Interviewer: The target is an ABC-type dipeptide transporter from Enterobacteriaceae, and this site mixes greasy helical side chains with charged arginines. How can a 92-residue minibinder suit both?

The target sequence is: MRRVRGADLAMIFQEPMTSLNPVFTIGEQIAESLRLHQGLGREEALRAAKRMLDQVRIPQAEEMLSRYPHQLSGGMRTRVMIAMALSCRPAGVDSR

The starting binder is: MDELEAIFSDPDVKKFFSKLGPEDREEVREVVELLLEFLNSNTSDDYIIKVVRFVLKEFAKEAGIDPSNPDFIKFKDKIIQFFEEIIRRKNQ

Here is the predicted structure of the unmutated complex.
């Protein structure tokens, strides 16, 4: 809902990180965030989503991509939220 | 790391931990440890602080704790200060 809407200006002035959306898989959400915030293409974003799950120590990250938030244990859910938050990092504003 | 154990011994941190079940206490420790690992990555220091703030807020909500709770706020501020101090020393 966020990519081509006028609400993008409001998001620039608000916290860009969001809670997990229960109606999308983990992979869909992280990949969309990577496309929106880091400018990756569709296939590239899916590969990056898997790598981000690996980085937060989720076992079987490939399988996790197809799960929904309600299918996660509390510990896995928190790790997925870290991956989601890191995916929101804007590509063009980090000078480090 | 000894600094990590020191922050978890802080009175404000321990007071917040008393509101958590054992599983949630273990999870928050692991989350902080994981976030510390990202300080050694190419992710900007300022962005990591934003991530820490966001993740702690979401953790509290999932644990059934109001993010406006004073014990949570003191805990959050202590953890943020801990990350800021580490970042400051790394940038010297």
């Amino acid at each position: 809902m966020r990519r081509v809407r006028g609400a993008d200006l409001a998001m620039i002035f608000q916290e860009p990180m969001t809670s997990l959306n229960p109606v999308f898989t983990i992979g869909e959400q992280i990949a969309e965030s990577l496309r929106l915030h880091q400018g990756l293409g569709r296939e590239e974003a899916l590969r990056a989503a898997k790598r981000m799950l690996d980085q937060v120590r989720i076992p079987q990250a490939e399988e996790m991509l197809s799960r929904y938030p309600h299918q996660l244990s509390g510990g896995m859910r928190t790790r997925v939220m870290i991956a989601m938050a890191l995916s929101c990092r804007p590509a063009g504003v980090d000078s480090r | 790391m000894d600094e990590l154990e020191a922050i978890f011994s802080d009175p404000d941190v321990k007071k917040f931990f008393s509101k958590l079940g054992p599983e949630d206490r273990e999870e928050v420790r692991e989350v902080v440890e994981l976030l510390l690992e990202f300080l050694n990555s190419n992710t900007s220091d300022d962005y990591i602080i934003k991530v820490v703030r966001f993740v702690l807020k979401e953790f509290a909500k999932e644990a059934g704790i109001d993010p406006s709770n004073p014990d949570f706020i003191k805990f959050k501020d202590k953890i943020i200060q801990f990350f800021e101090e580490i970042i400051r020393r790394k940038n010297q």

Designer: The structures and outcomes I describe are a model's predictions, plausible but not verified by measurement. Each mutant is built on the best design so far and compared with it, and its changes carry forward only if it does better.

Interviewer: The first binder changes are Ser44→Lys and Tyr47→Trp. Loop residue Ser44 touches target Asp94, while Tyr47 rests against target Met17 and Arg89 and hydrogen-bonds to the backbone of Ala85, Cys88 and Arg89. Might this mutant bind more poorly?

Designer: No, predicted binding is similar. Lys44 has no steady partner, and Trp47 lies against target Met17, Cys88, Arg89 and Pro90. The broader ring may make up for the lost hydrogen bonds.

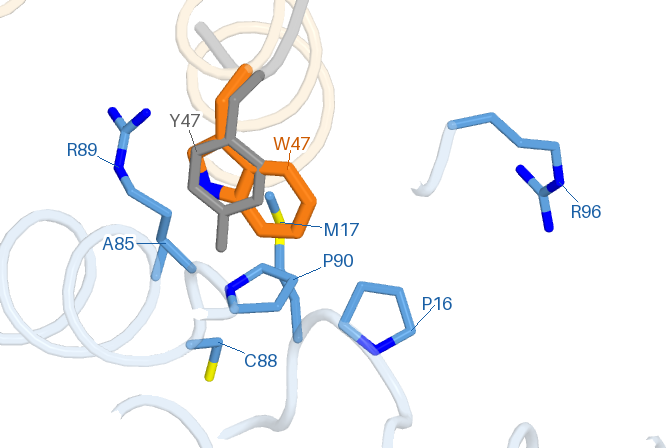
Tyr47→Trp near target Met17, Cys88 and Arg89, with the old side chain gray, the new one orange and target residues blue. Here and below, any dashes link polar atoms that lie close in one sampled model; the description keeps to bonds found in a majority of the models.

Interviewer: Tyr47→Ile removes that same ring, and Ile48→Asp replaces a residue that grazes target Leu86. Better or worse?

Designer: Worse, in the prediction. The binder shifts, Ile47 only brushes target Arg89, and Asp48 makes no lasting contact. Losing the ring's packing and hydrogen bonds could be responsible, as could putting a charge near a leucine.

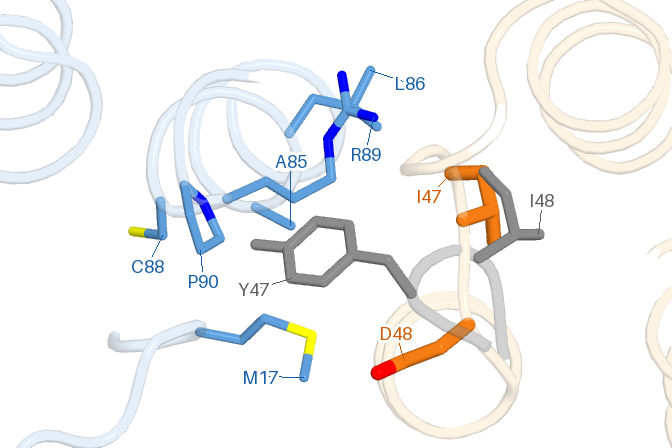
Tyr47→Ile and Ile48→Asp near target Ala85, Leu86 and Arg89.

Interviewer: Take Phe54→Ile with Asn91→Gln. Phe54, on the binder's fourth helix, covers target Met17, Thr18 and Ala85, and Asn91 just reaches target Arg96. A stronger binder or a weaker one?

Designer: Neither; it is modelled as equivalent. The binder shifts, Ile54 meets target Pro16, and Gln91 has no steady contact. Binder Phe38 trades target Gln55 and Val56 for Arg89, so new contacts may offset lost ones.

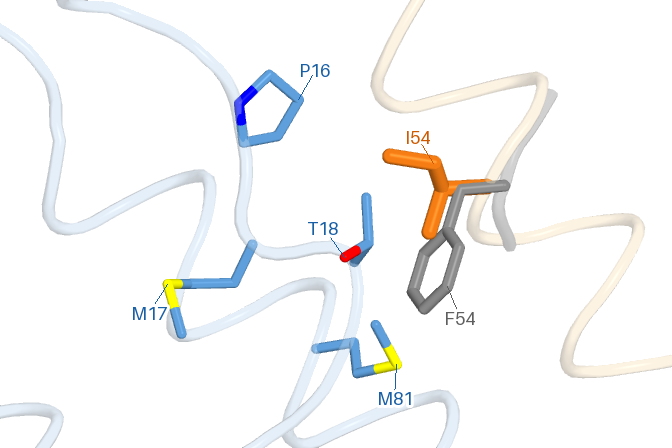
Phe54→Ile near target Pro16, Met17 and Thr18, with the old binder overlaid on the new pose.

Interviewer: Phe54→Tyr adds a hydroxyl to that ring, and Glu62→Gln neutralizes a residue salt-bridged to target Arg77. Which way does binding move?

Designer: Neither way, as computed. Tyr54 contacts target Met17, Thr18 and Met81 and hydrogen-bonds to the Thr18 backbone. Gln62 only skims target Gly74, Arg77 and Thr78. The new bond may balance the lost bridge, or neither may matter much.

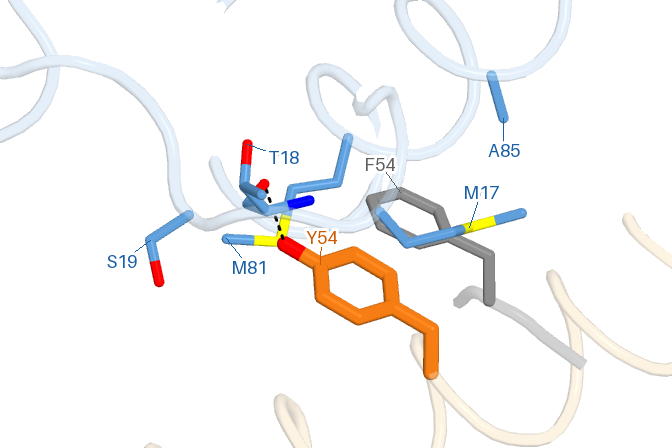
Phe54→Tyr beside target Met17, Thr18 and Met81.

Interviewer: What do Leu35→Gln and Val51→Phe do to complex formation? Leu35 sits against target Ile82, and Val51 against target Met17, Ala85 and Leu86.

Designer: It is predicted to be disfavored. The binder cannot be placed reliably, so contacts offer no explanation. A polar amide may suit the greasy isoleucine poorly, and a ring may not fit where valine does.

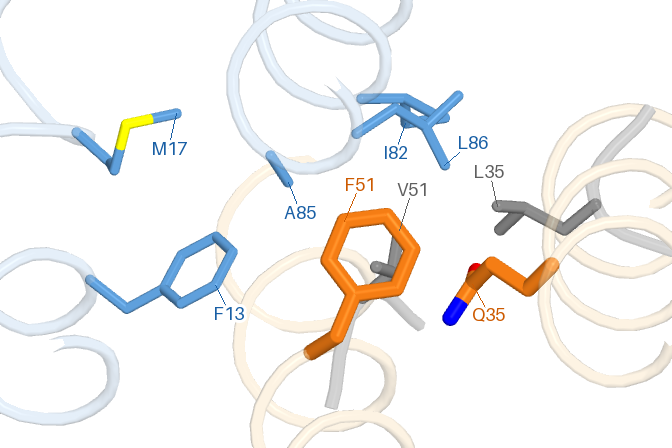
Val51→Phe and Leu35→Gln with target Ile82, Ala85 and Leu86.

Interviewer: Glu27→Gln alters a residue touching target Gly75, and Phe54→Asp puts an acid where the ring meets target Met17, Thr18 and Ala85. Should we expect poorer binding?

Designer: No, similar binding is expected. Gln27 still touches target Gly75, while Asp54 hardly reaches target Met17 and Met81. The ring at binder position 54 therefore seems dispensable, despite the surface it covers.

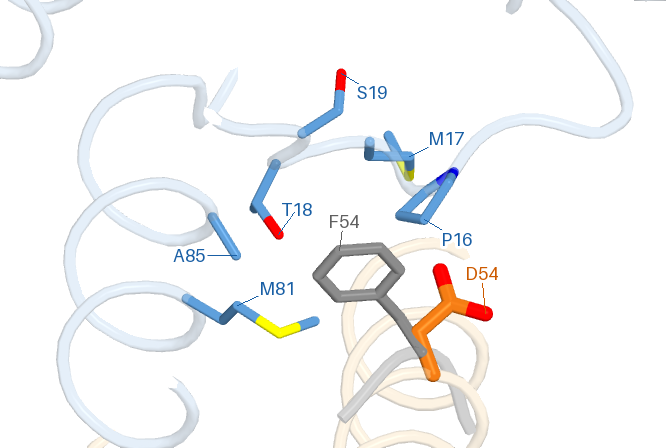
Phe54→Asp near target Met17, Thr18 and Met81.

Interviewer: Asp46→Gln changes a residue with no steady target contact, and Val51→Trp enlarges the valine facing target Met17, Ala85 and Leu86. Would that bind better or worse?

Designer: Worse, the model predicts. Trp51 reaches target Phe13 and Ala85, but the binder moves and its Tyr47 loses packing against target Met17 and Arg89. Gln46 stays out of contact, so bulk at position 51 is the likelier cause.

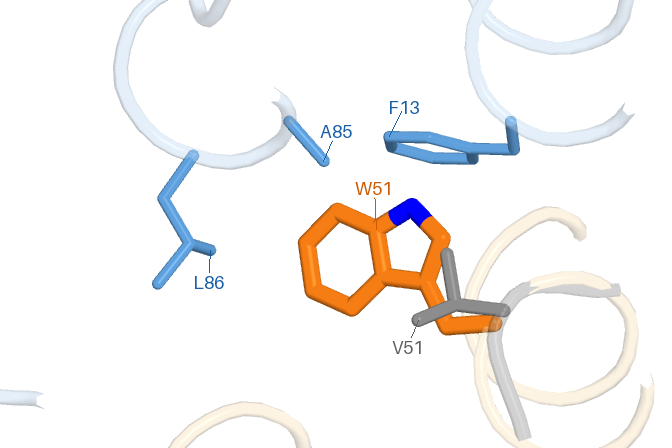
Val51→Trp near target Phe13, Ala85 and Leu86, with the old binder overlaid on the new pose.

Interviewer: Consider Leu34→Asp, Glu37→Lys and Phe54→Trp. Leu34 lies against target Val56 and Arg57, Glu37 pairs with that arginine, and Phe54 covers the target's Met17 patch. Stronger or weaker?

Designer: Much weaker by prediction, with no trustworthy placement to inspect. Plausibly, aspartate removes hydrophobic packing and lysine repels the arginine, but the three changes cannot be separated.

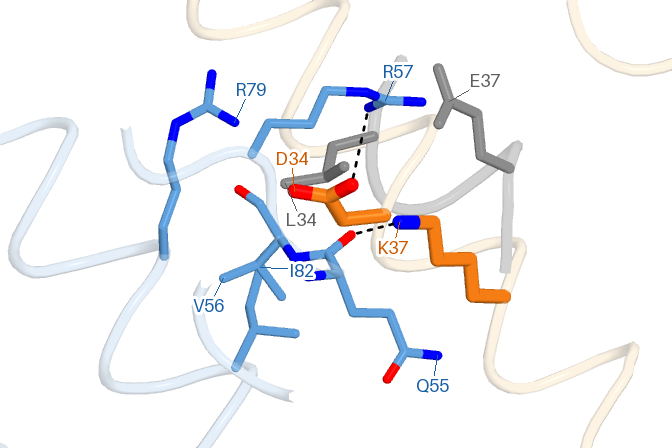
Leu34→Asp and Glu37→Lys near target Val56 and Arg57.

Interviewer: Now Val31→Ile, Val55→Ile and Phe59→Leu. Both valines touch target Ile82, Val31 also meets target Thr78, and Phe59 grazes that threonine. In which direction does binding go?

Designer: Upward in the prediction, making this the best design so far. Ile31 keeps both partners, Ile55 adds target Met81, and Leu59 settles against target Thr78. Each isoleucine adds one carbon, and together the changes probably fit this target helix more snugly.

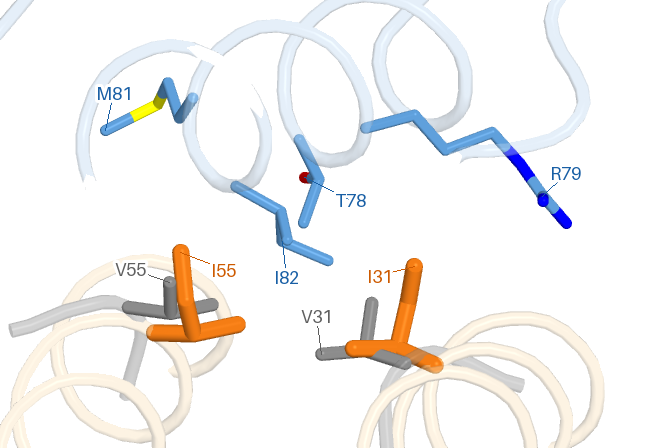
Val31→Ile and Val55→Ile beside target Thr78, Met81 and Ile82.

Interviewer: Leu34→Ile reshapes the residue on target Val56 and Arg57, and Ile48→Met replaces the one brushing target Leu86. What is the forecast for the complex?

Designer: Its formation is predicted to be favored, so both changes carry forward. Ile34 keeps the same partners, Met48 lightly touches target Leu86 and Arg89, and binder Glu27 leaves target Gly75. These contacts don't explain the gain.

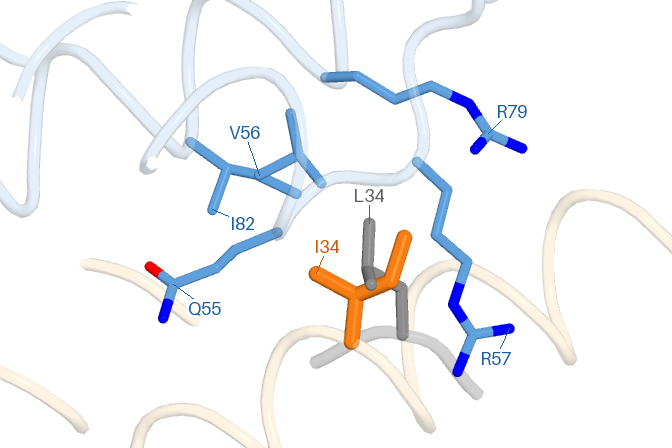
Leu34→Ile beside target Val56 and Arg57.

Interviewer: Ile34→Tyr puts a ring in that same spot, and Phe54→Gly removes one now resting on target Thr18 and Met81. Might binding suffer?

Designer: Yes, far poorer binding is expected. Tyr34 hydrogen-bonds to the target's Val56 backbone and contacts Val56, Arg79 and Ile82, while Gly54 scarcely meets target Thr18. The binder shifts, its Glu27 and Glu30 lose salt bridges to target Arg79, and its Ile31 leaves target Ile82. Tyrosine may wedge the surfaces apart, and glycine may loosen its helix.

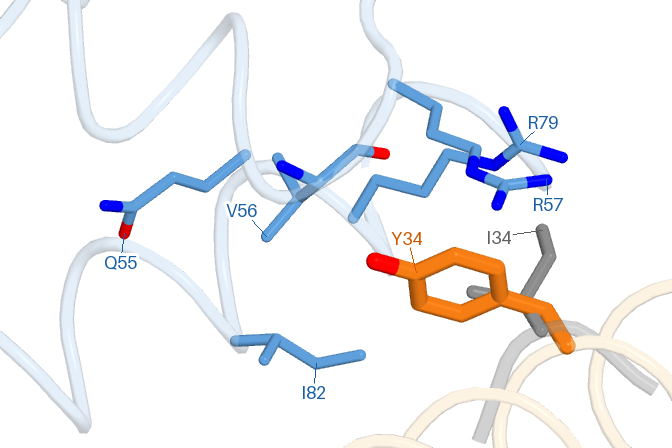
Ile34→Tyr near target Val56, Arg79 and Ile82, with the old binder overlaid on the new pose.

Interviewer: What about Glu37→Tyr, Phe38→Ile and Leu59→Pro? Glu37 bridges to target Arg57, Phe38 spans target Gln55, Val56, Ile82 and Leu86, and Leu59 meets target Thr78. Better or worse than the best design so far?

Designer: Far worse, as modelled. Tyr37 and Pro59 have no steady partners, Ile38 only grazes target Ile82, and binder Ile31 loses its contact there. Lost packing probably contributes, and proline, lacking a backbone amide hydrogen, may disrupt the fourth helix.

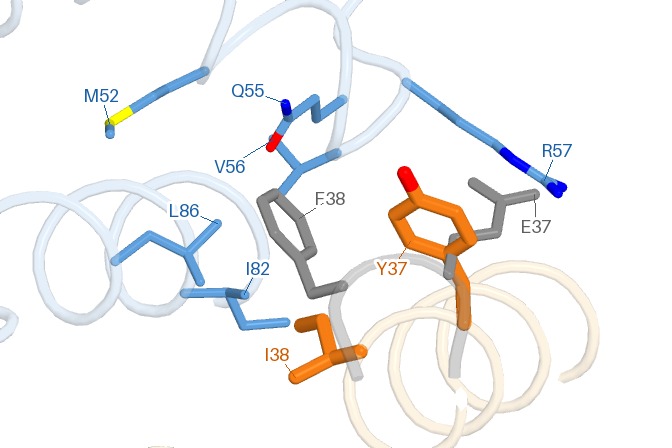
Phe38→Ile and Glu37→Tyr near target Val56, Arg57, Ile82 and Leu86.

Interviewer: Asp24→Gly changes a residue without a steady target partner, and Ser44→Asp one that now skims target Arg89. Is this binder stronger or weaker?

Designer: Neither; predicted binding is equivalent. Gly24 remains out of contact, and Asp44 touches target Val93 without pairing with the arginine. Both positions appear peripheral.

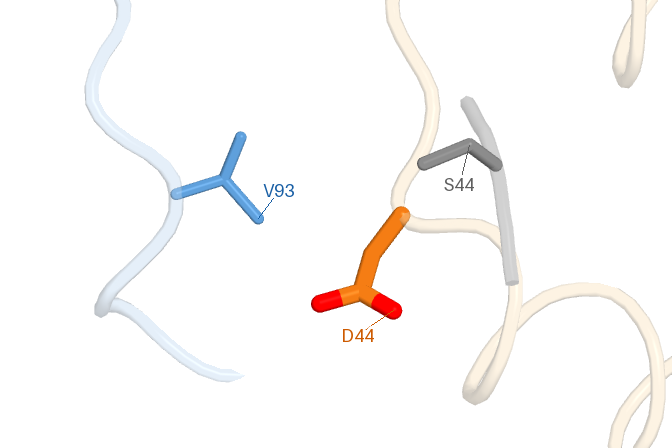
Ser44→Asp beside target Val93.

Interviewer: Take Ile34→Ala, Asp45→Tyr and Met48→Asp. Ile34 sits on target Val56 and Arg57, Asp45 has no lasting contact, and Met48 brushes target Leu86 and Arg89. Which way does binding go?

Designer: Sharply downward, by prediction, and no reliable arrangement emerges. Alanine may be too small for its patch. Aspartate at binder position 48 also appears in an earlier weakened mutant, though never alone.

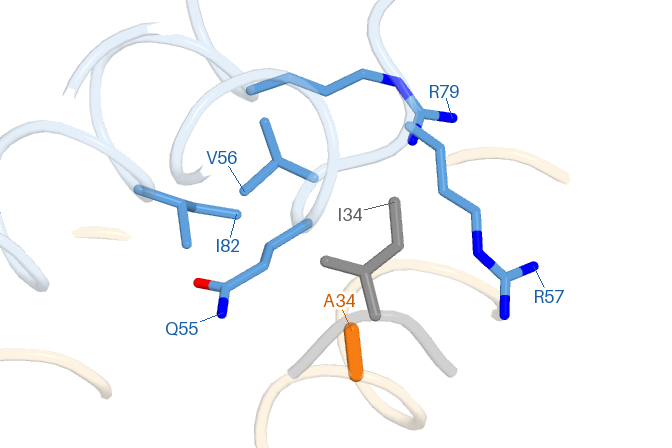
Ile34→Ala with target Val56, Arg57 and Ile82.

Interviewer: How do Glu37→Gln, Lys50→Tyr and Leu59→Asn affect complex formation? Glu37 pairs with target Arg57, Lys50 has no steady partner, and Leu59 touches target Thr78.

Designer: It is predicted to be about unaffected. Gln37 loses the bridge, Tyr50 lies across target Leu9, Ala10, Phe13 and Met17, and Asn59 keeps target Thr78. Binder Glu62 also gains a bridge to target Arg77, so gains and losses may cancel.

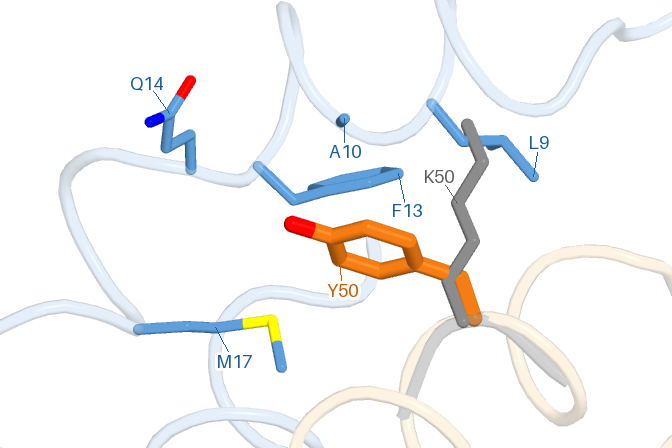
Lys50→Tyr near target Leu9, Phe13 and Met17, with the old binder overlaid on the new pose.

Interviewer: Next come Tyr47→His, Val51→Trp and Phe54→Tyr. Tyr47 hydrogen-bonds to the target's Ala85 backbone and touches Arg89, Val51 meets target Ala85, and Phe54 covers target Thr18 and Met81. Might this bind more poorly?

Designer: Yes, poorer binding is expected. His47 loses steady contact, Trp51 presses on target Ile82 and Ala85, and Tyr54 keeps the old partners. Since Tyr54 is tolerated earlier, I suspect the loss of Tyr47 or crowding by Trp51.

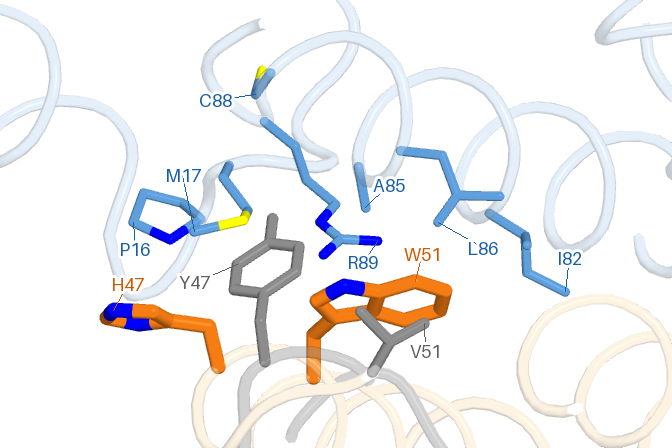
Tyr47→His and Val51→Trp near target Ile82, Ala85 and Arg89.

Interviewer: Consider Ile7→Ala, Phe54→Met and Lys76→Arg. Of these, only Phe54 steadily touches the target, at Thr18 and Met81. Better or worse?

Designer: Better, in the prediction, and all three join the best design so far. Met54 lies against target Pro16 and Thr18. Binder Tyr47 and Lys50 also reach that proline, and binder Ile31 gains target Arg79. Flexible methionine may let the helix settle against this target loop, though the other changes could act through the fold.

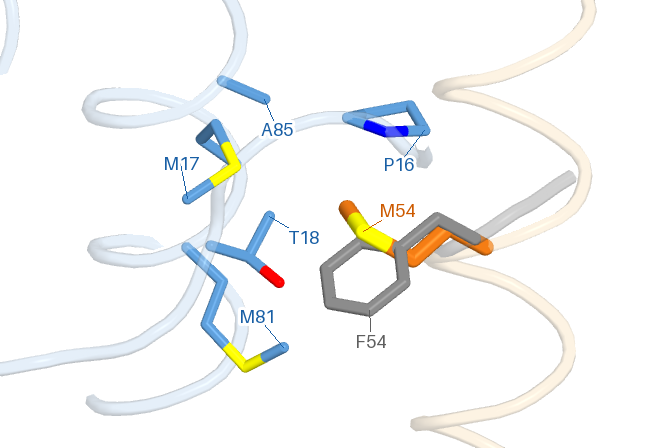
Phe54→Met near target Pro16, Thr18 and Met81.

Interviewer: Glu37→Asp shortens the acid paired with target Arg57, and Asn42→Val replaces a loop residue grazing target Arg89. A stronger binder or a weaker one?

Designer: Neither; computed binding is equivalent. Asp37 keeps the salt bridge, and Val42 only brushes target Leu86. The long, flexible arginine can probably accommodate either acid.

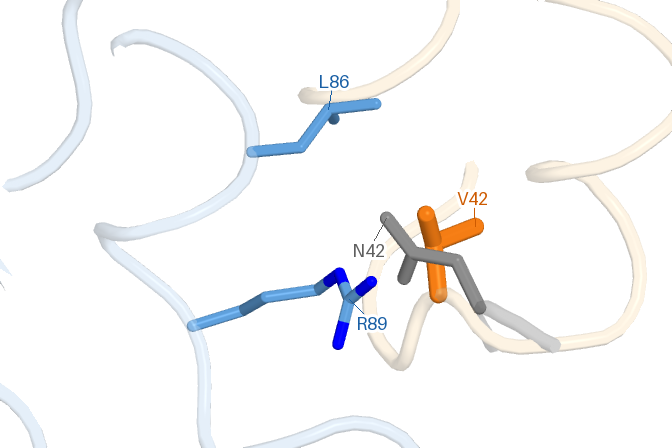
Asn42→Val near target Leu86 and Arg89, with the old binder overlaid on the new pose.

Interviewer: Which design is best overall?

Designer: The one carrying Ile7→Ala, Val31→Ile, Leu34→Ile, Ile48→Met, Phe54→Met, Val55→Ile, Phe59→Leu and Lys76→Arg. It is predicted to bind far better than the start, with a confidently modelled interface.

Its sequence is: MDELEAAFSDPDVKKFFSKLGPEDREEVREIVEILLEFLNSNTSDDYMIKVVRMILKELAKEAGIDPSNPDFIKFRDKIIQFFEEIIRRKNQ

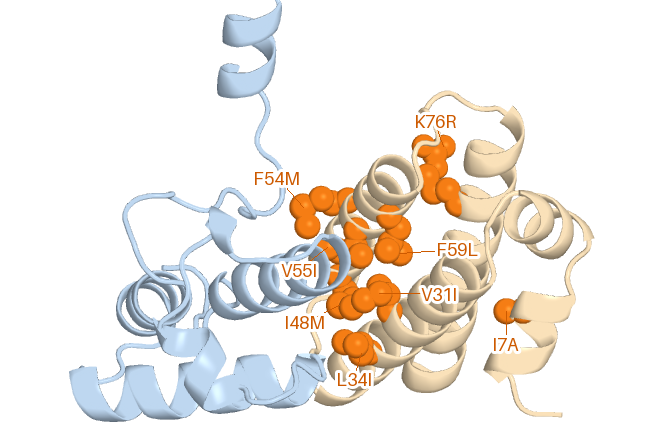
The whole final complex, with the target pale blue, the binder pale orange and side chains that differ from the start as orange spheres.

Interviewer: So what does this target want from a binder?

Designer: The predictions favor medium-sized hydrophobic side chains along the binder's third and fourth helices. Ile31, Leu35 and Ile55 surround target Ile82, Ile34 covers target Val56 and Arg57, and Val51 fits against target Ala85 and Leu86. Rings suit two places: Phe38 on target Met52, Val56 and Leu86, and Tyr47 at the target's Ala85 backbone, where tryptophan also seems acceptable. Binder positions 54 and 59 are more forgiving, with methionine and leucine in the best combination.

Around that core, the predictions favor acids facing arginines: binder Glu27 and Glu30 pair with target Arg79, and binder Glu30, Glu33 and Glu37 with target Arg57, although one bridge can apparently be spared.

In the binder, they argue against rings at 51, aspartate, alanine or tyrosine at 34, isoleucine or histidine at 47, and aspartate at 48. Shrinking Phe38, reversing the charge at 37 and putting proline at 59 are also suspect. Every mutant combines changes, so each preference remains an inference.